# Fitting a helical minibinder to gamma-glutamylcyclotransferase

The binder covers a patch of helices and loops on gamma-glutamylcyclotransferase from Gammaproteobacteria. This surface offers a cluster of arginines, a stretch rich in aspartates, and a loop with exposed backbone beside nonpolar side chains.

Target sequence: MSSQFYFAYGSNMNPARMQARELHFRSAHRAHLPGYELCFNKQSHSRPEVAYANIRPASGAVVEGVLYQLADTAAVAGMDVYEGTPVRYSRECVHVWCDNRPVPAWVYMANPAYINNSLLPEERYLAHLLAGEAFLSPGYLARLRAQAASPSPDSDTTYDSNDGLRFNV

Starting binder, 85 residues: LEEKLKFLRFTREDVHEDHDNLMDFLDEIVELYEKSGGKNDEEFYKKIEELREFFTKKRKKKLKKLNKAIKEVKEEIEKEKKKKQ

Predicted complex (target, then binder):
Amino acid sequence: MSSQFYFAYGSNMNPARMQARELHFRSAHRAHLPGYELCFNKQSHSRPEVAYANIRPASGAVVEGVLYQLADTAAVAGMDVYEGTPVRYSRECVHVWCDNRPVPAWVYMANPAYINNSLLPEERYLAHLLAGEAFLSPGYLARLRAQAASPSPDSDTTYDSNDGLRFNV
Amino acid sequence: LEEKLKFLRFTREDVHEDHDNLMDFLDEIVELYEKSGGKNDEEFYKKIEELREFFTKKRKKKLKKLNKAIKEVKEEIEKEKKKKQ
């Protein structure tokens, strides 16, 4: 099954992040996925102390996010690379609701091997979800603002060259 | 102007993080290949290295633009501080 639609519930809810990753899209609309809940339990492999967004089945719950109409099939391949699919996240087809209509869309769900429920998202990562505020209900947004997050430094202590190489983790 | 600097620094961290995750993903693909049969296919390893080089070049381009923008904003902040003295 091939679909040109992608439902983003994590950092890609920020359209600027989609653009920075060169994941081209034609439109972005608010949408929701009933029967799932947002959680922050997908462990980063490169930084094992932090978590990325995931969704899990939850009766009576709803995940809100952004429904992107992707510009081409290259955008799907690009997302797979950033998500480490199929190893880290699996790409699934679900129906999301947009304007009271079901739309088949790609969604990424964490592989169970990478789930760790003891972690927090970083402030920087959460800021991407908050940047999608135009697509979210006030109540959902309030819950995101209340999400516990670990701090993200905003200093230049690790960068002092033109190529921006890190000098520590 | 301070908020713009914070945003640019966060964006720079995003670029580093994406690159680290991509490199780790390529490492994991190699590990799985070797676990599944241990084929010493030189063409496979050459393609992996070509991908590493491709992503490294893209990261360098993004960081060069970001570091320039960060420098410019820091210089503007310094100018504003001197005007207020």

The binder's first helix makes most of the contacts, with support from its second. All structures and outcomes here are computed predictions, not laboratory measurements. Each round applies one or more mutations to the template, meaning the best binder so far, and is judged against it.

## The start of the first helix

Is K6R an upgrade over the template for predicted binding? No, it is a sideways move. Binder Lys6 rests against target Asp154, whereas arginine forms a salt bridge with target Glu123. Binder Lys60 also pairs with target Asp163, while binder Arg9 stops packing against target Asp154. The gains and losses appear to cancel, and the template stays.

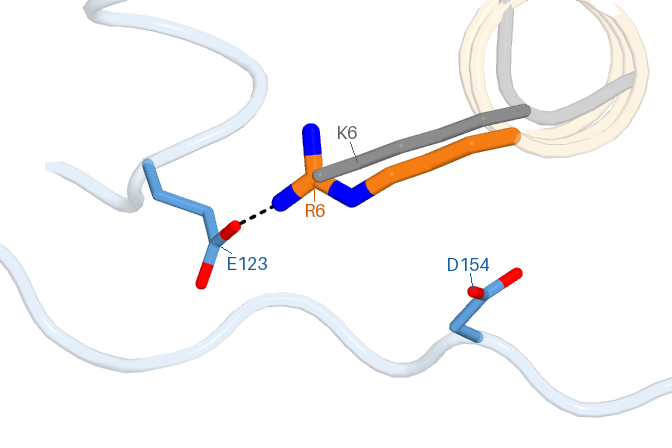
K6R near target Glu123 and Asp154, with the old side chain gray, the new one orange and target residues blue. Dashes in these pictures mark polar contacts in a single prediction; the description keeps to bonds found in a majority of the models.

Does R12F undermine what the template already does well? No, it keeps pace in the prediction. Binder Arg12 pairs with target Asp156 and lies against Tyr159, while phenylalanine packs against target Phe167 instead. New contacts farther along the helix, including a salt bridge from binder Asp24 to target Arg88, may help offset the lost charge pair. Arg12 is retained.

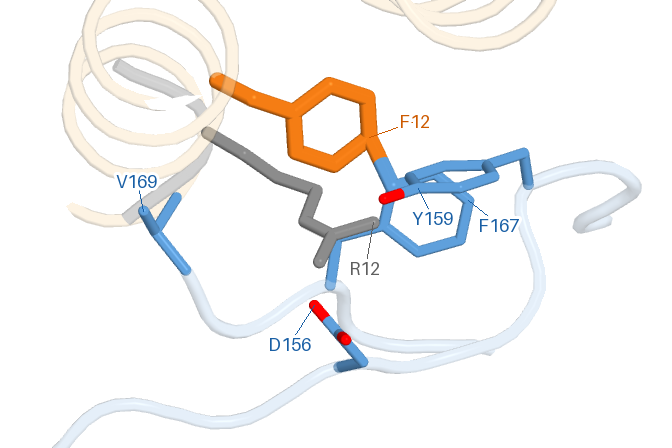
R12F with target Asp156, Tyr159 and Phe167.

Judge the F10N variant: does predicted binding drop? No, it climbs. Binder Phe10 leans on target Arg124 and Ser152. Asparagine instead hydrogen-bonds to target Ser155 and, through its own backbone, to Arg124. Binder Arg9 switches its salt bridge from target Asp156 to Asp160, which binder Arg12 also engages. A small polar residue plausibly lets the helix settle better against this polar surface. F10N enters the template.

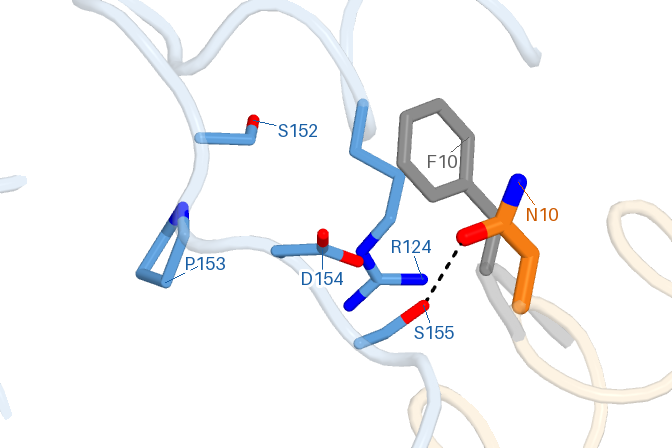
F10N with target Arg124, Ser152 and Ser155.

Say we build E13D/E17W into the binder: gain, loss or no real change? A large predicted loss. Binder Glu13 packs against target Arg124 and Tyr159 and hydrogen-bonds to the latter, but the shorter aspartate hardly reaches either. Tryptophan at binder position 17 meets target Tyr52 at the cost of a salt bridge to Arg124. Both mutations loosen the hold on that arginine, so either could be responsible. Neither is kept.

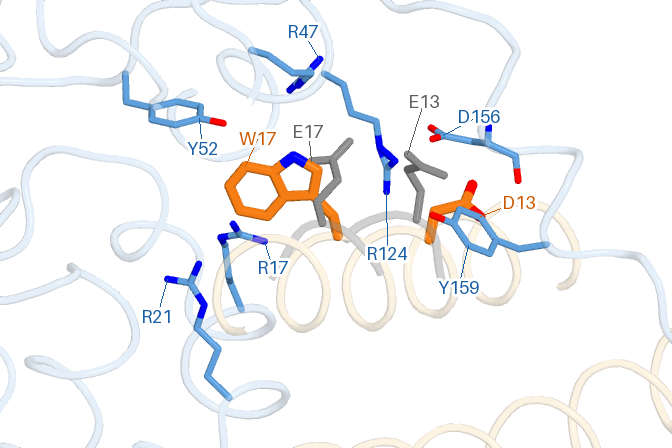
E13D/E17W with target Tyr52, Arg124 and Tyr159.

## The second helix and the target's glycine-bearing loop

Is I70V an upgrade over the template? No, it is a predicted downgrade. Either side chain at binder position 70 only grazes target Asp160, so local contacts do not explain the result. Elsewhere, hydrogen bonds vanish from binder Asn10 to target Arg124 and Ser155, and from binder Lys62 to target Tyr82, suggesting an indirect effect on how the helices sit. Ile70 stays.

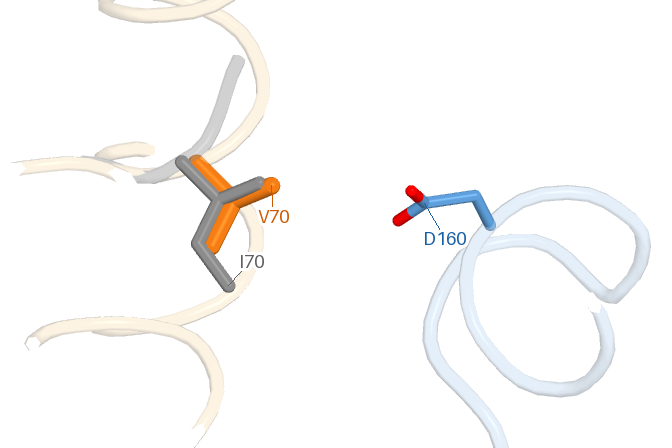
I70V beside target Asp160.

Does F25Y/K58M undermine the template's fit? No, it builds on it, with better predicted binding. Binder Tyr25 preserves the ring's packing against target Gly84, Val87 and Arg88 and adds hydrogen bonds to the backbone of Gly84 and Thr85. Binder Met58 gives up lysine's salt bridge to target Glu22 and merely brushes Tyr82, while binder Phe7 gains contact with target Ala16. A hydroxyl satisfying exposed loop backbone is an attractive explanation, but neither mutation is tested alone. Both join the template.

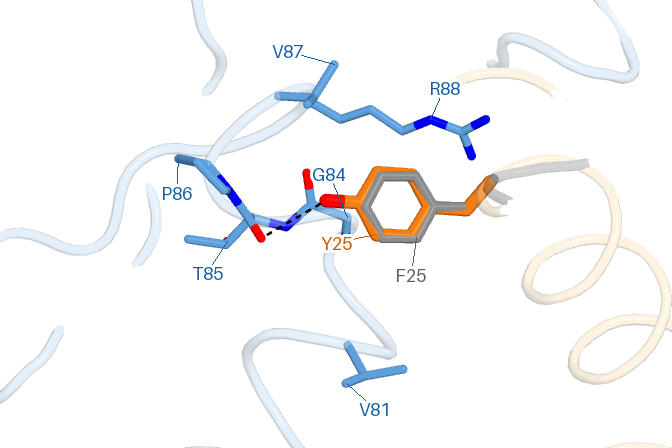
F25Y with target Gly84, Thr85, Val87 and Arg88.

## The central polar face and its edges

Judge N10F/H16N: does modelled binding drop? Yes, sharply. Binder Phe10 packs against target Arg124, Ser152 and Asp154 but lacks the backbone hydrogen bond to Arg124. Binder Asn16 still touches target Tyr159, as histidine does. The binder shifts, and its Asn21 loses a hydrogen bond to target Arg88. Since phenylalanine has already fared worse than asparagine at position 10, it is the likelier cause. The template stands.

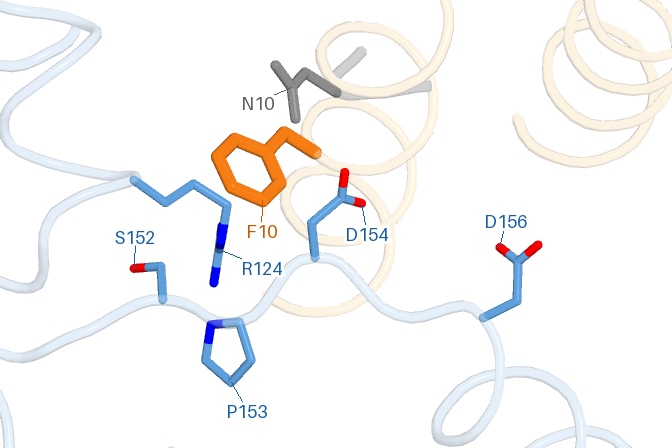
N10F with target Arg124, Ser152 and Asp154.

Suppose we introduce D20S/L63V: gain, loss or no real change? A loss in predicted binding. Neither Asp20 nor Leu63 of the binder has a stable target contact. Serine adds none, and valine only skims target Gly164. Binder Asn21 loses its hydrogen bond to target Arg88, but the mutated sites offer no clear explanation. Both mutations are dropped.

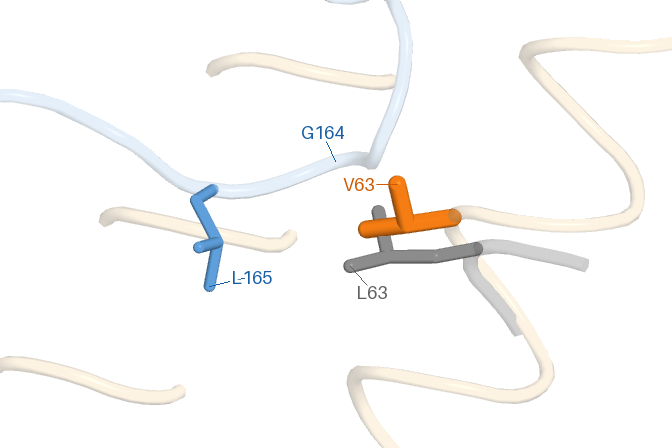
L63V near target Gly164 and Leu165.

Is K6R an upgrade on the present template? No, the prediction is again a sideways move. Here neither lysine nor arginine at binder position 6 holds on to the target, and the swap conserves charge. Binder Arg9 stops packing against target Asp156, apparently at little cost. Lys6 remains.

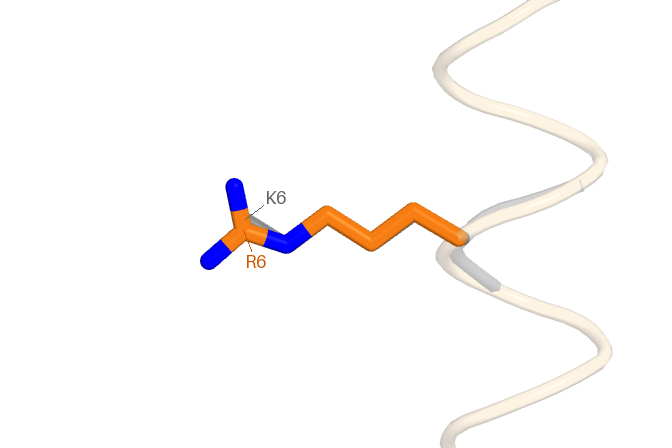
K6R, with no target residue close enough to draw.

Does N10F/H19Y undermine what the template does well? Yes, the predicted damage is large. Binder position 10 again trades its backbone hydrogen bond to target Arg124 for packing. Binder His19 has no steady partner, and tyrosine scarcely reaches target Tyr82. Binder Glu17 gains links to target Arg47 and Tyr52, but binder Arg12 and Asn21 lose their bonds to target Asp160 and Arg88, respectively. Suspicion falls mainly on phenylalanine, and the pair is discarded.

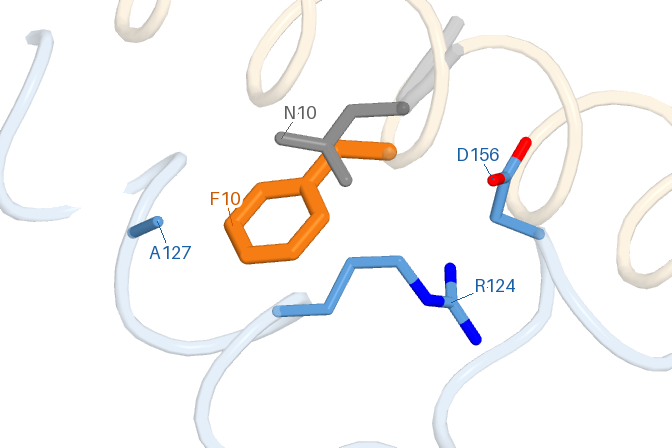
N10F with target Arg124, Ala127 and Asp156.

Consider D14E: does computed binding drop? Yes, it drops. Binder Asp14 forms salt bridges with target Arg17 and Arg124 and a hydrogen bond with His128. Glutamate keeps the histidine but loses the bridges, and binder Asn10 and Glu13 also lose contacts with target Arg124. The charge is unchanged, so the extra methylene probably misplaces the carboxylate. Asp14 stays.

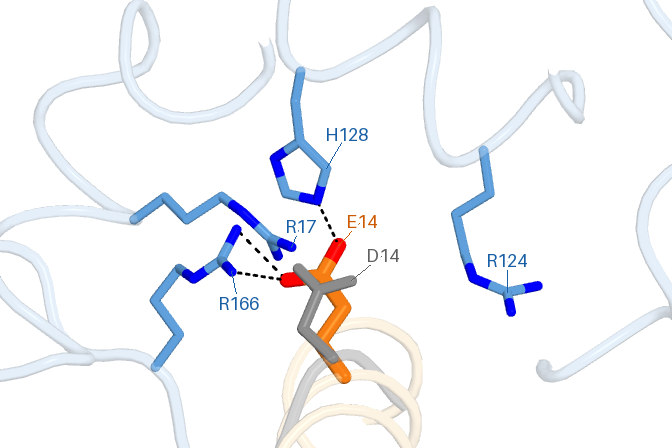
D14E with target Arg17, Arg124 and His128.

Say we make N10F/L63V: gain, loss or no real change? A heavy predicted loss. Binder Val63 packs against target Gly164, where leucine has no lasting contact, and binder Phe10 lies against target Arg124, Ser152 and Asp154. However, the backbone hydrogen bond at position 10 disappears, the binder moves, and its Asn21 and Asp24 lose their bonds to target Arg88. Added packing seems a poor substitute for these polar links. Neither mutation is adopted.

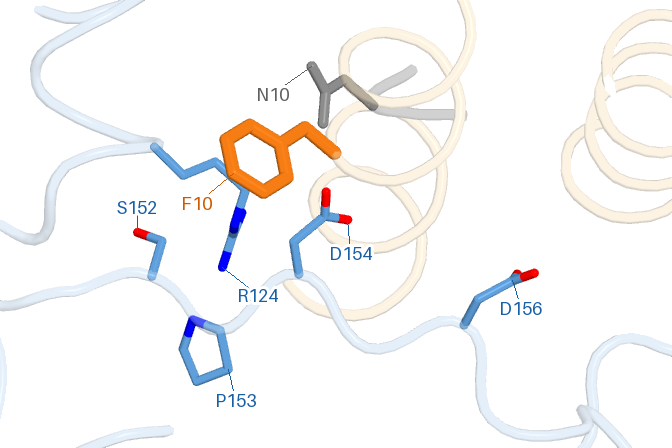
N10F beside target Arg124, Ser152, Pro153 and Asp154.

## Along the first helix and its flanking loops

Is H19Y/D24G an upgrade for predicted binding? No, it is a downgrade. Binder Asp24 hydrogen-bonds to target His45, touches Ser46 and pairs with Arg88, while glycine retains just a faint contact with His45. Binder Tyr19 adds only a glancing touch on target Tyr82, and binder Asn10 and Tyr25 lose hydrogen bonds to target Arg124 and Gly84, respectively. Glycine removes a well-connected side chain and tends to destabilize helices, making it the likelier cause. The template is unchanged.

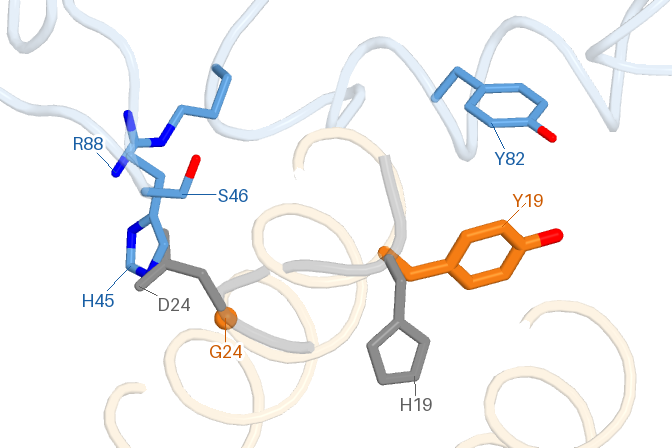
H19Y/D24G with target His45, Ser46, Tyr82 and Arg88.

Does N10F/D20S undermine the template's modelled binding? Yes, severely. Binder Ser20 comes just within reach of target Ser46, while binder Phe10 packs against target Arg124 and Ser152 without the backbone hydrogen bond. The binder shifts, separating its Phe7 from target Ala16 and breaking the bond from its Asn21 to target Arg88. These losses recur whichever mutation accompanies N10F, which points to the ring. The pair is set aside.

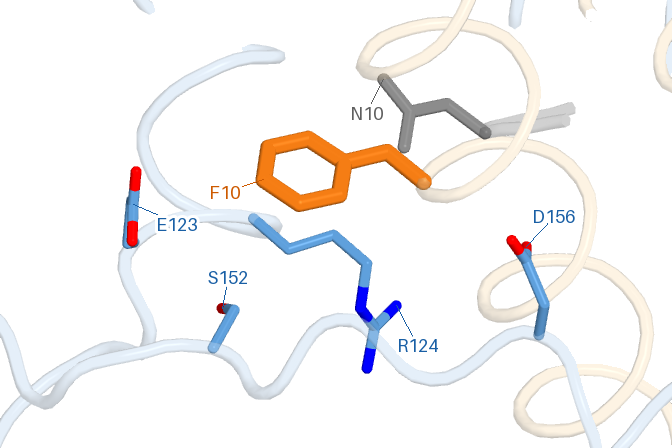
N10F with target Glu123, Arg124 and Ser152.

Judge H16Y/Y25Q: does predicted binding fall? Yes, it falls. Binder Tyr16 keeps histidine's contact with target Tyr159, and adds packing against Arg166 and a hydrogen bond to its backbone. Binder Gln25 bonds to the backbone of target Val81, but gives up tyrosine's hydrogen bonds to Gly84 and Thr85 and its packing against Val87. The poorer loop fit may outweigh the new contacts, though the mutations are not separated. Neither is kept.

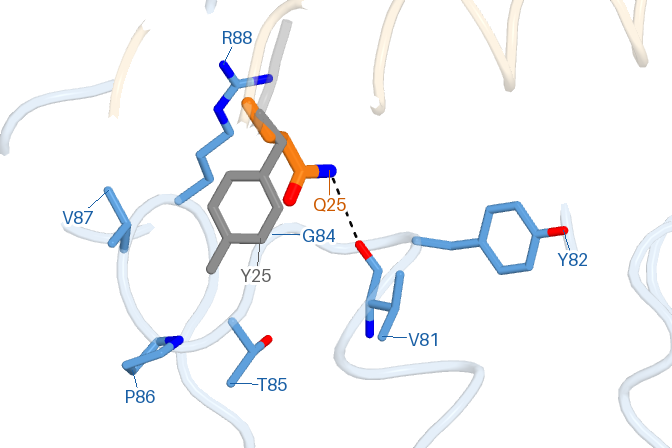
Y25Q with target Val81, Gly84, Thr85 and Val87.

Suppose the binder carries E17Y: gain, loss or no real change? A predicted loss. Binder Glu17 pairs with target Arg124 despite sitting near the like-charged Glu122. Tyrosine removes both attraction and repulsion, and instead packs against and hydrogen-bonds to target Tyr52. As with the earlier tryptophan, an aromatic contact seems not to repay the lost salt bridge. Glu17 remains.

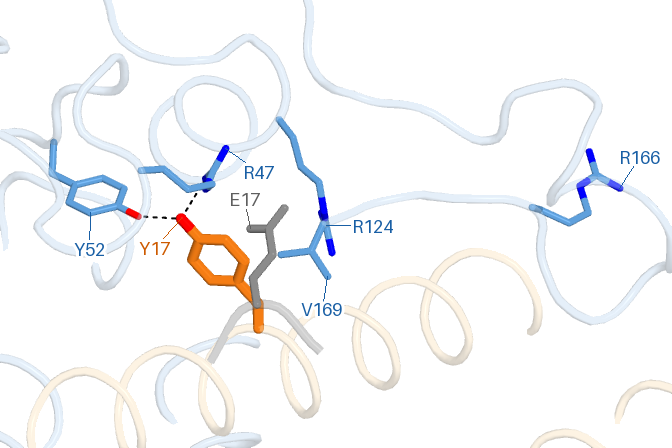
E17Y with target Arg47, Tyr52 and Arg124.

Is H16N an upgrade over the template? No, it is predicted to be a sideways move. Binder His16 rests on target Tyr159, whereas asparagine only brushes target Gly164 and Arg166. Binder Asn21 moves its hydrogen bond from target Arg88 to Ser46. This tolerance suggests that phenylalanine drives the steep decline of N10F/H16N. The template keeps His16.

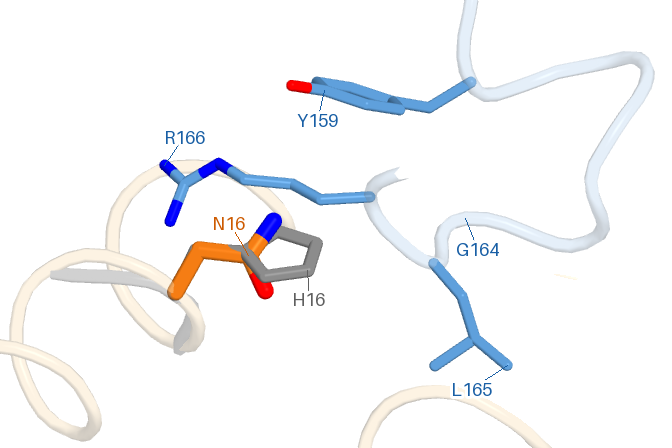
H16N with target Tyr159, Gly164 and Arg166.

## The whole interface

The best design carries F10N/F25Y/K58M. Its predicted binding is far better than that of the starting binder, and its interface is modelled with confidence.

Final sequence: LEEKLKFLRNTREDVHEDHDNLMDYLDEIVELYEKSGGKNDEEFYKKIEELREFFTKMRKKKLKKLNKAIKEVKEEIEKEKKKKQ

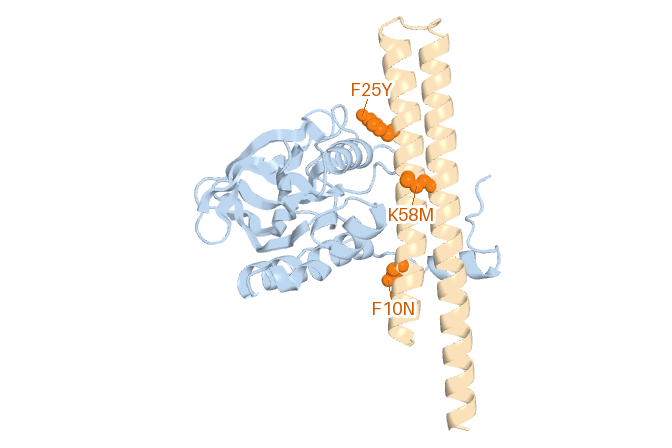
The final complex, with the target pale blue, the binder pale orange and the F10N/F25Y/K58M side chains as orange spheres.

The predictions favor a helix that turns an acidic face toward the target's arginines. Binder Asp14 bridges target Arg17 and Arg124, binder Glu17 pairs with target Arg124, and binder Glu13 reaches target Tyr159. Binder Asp18, never mutated, pairs with target Arg17 and Arg21. At binder position 10, small polar asparagine is preferred to phenylalanine. Binder Arg9, Arg12 and Lys74 complement target Asp160.

Farther along, the favored design places binder Asp24 and Glu28 against target His45 and Arg88, and nonpolar binder Leu22 against target Val81 and Tyr82. Binder Tyr25 offers a ring and a hydroxyl to the target's Gly84 loop, although its gain is seen only together with K58M.

Binder positions 6 and 16 tolerate the single mutations tried, as does position 12 in the starting design. The predictions argue against a bulky ring at position 10, a longer acid at 14 and aromatics at 17. With less certainty, because the evidence comes from paired mutations, they also disfavor a shorter acid at 13, glycine at 24 and glutamine at 25. Even trimming binder Ile70, which hardly meets the target, carries a predicted cost.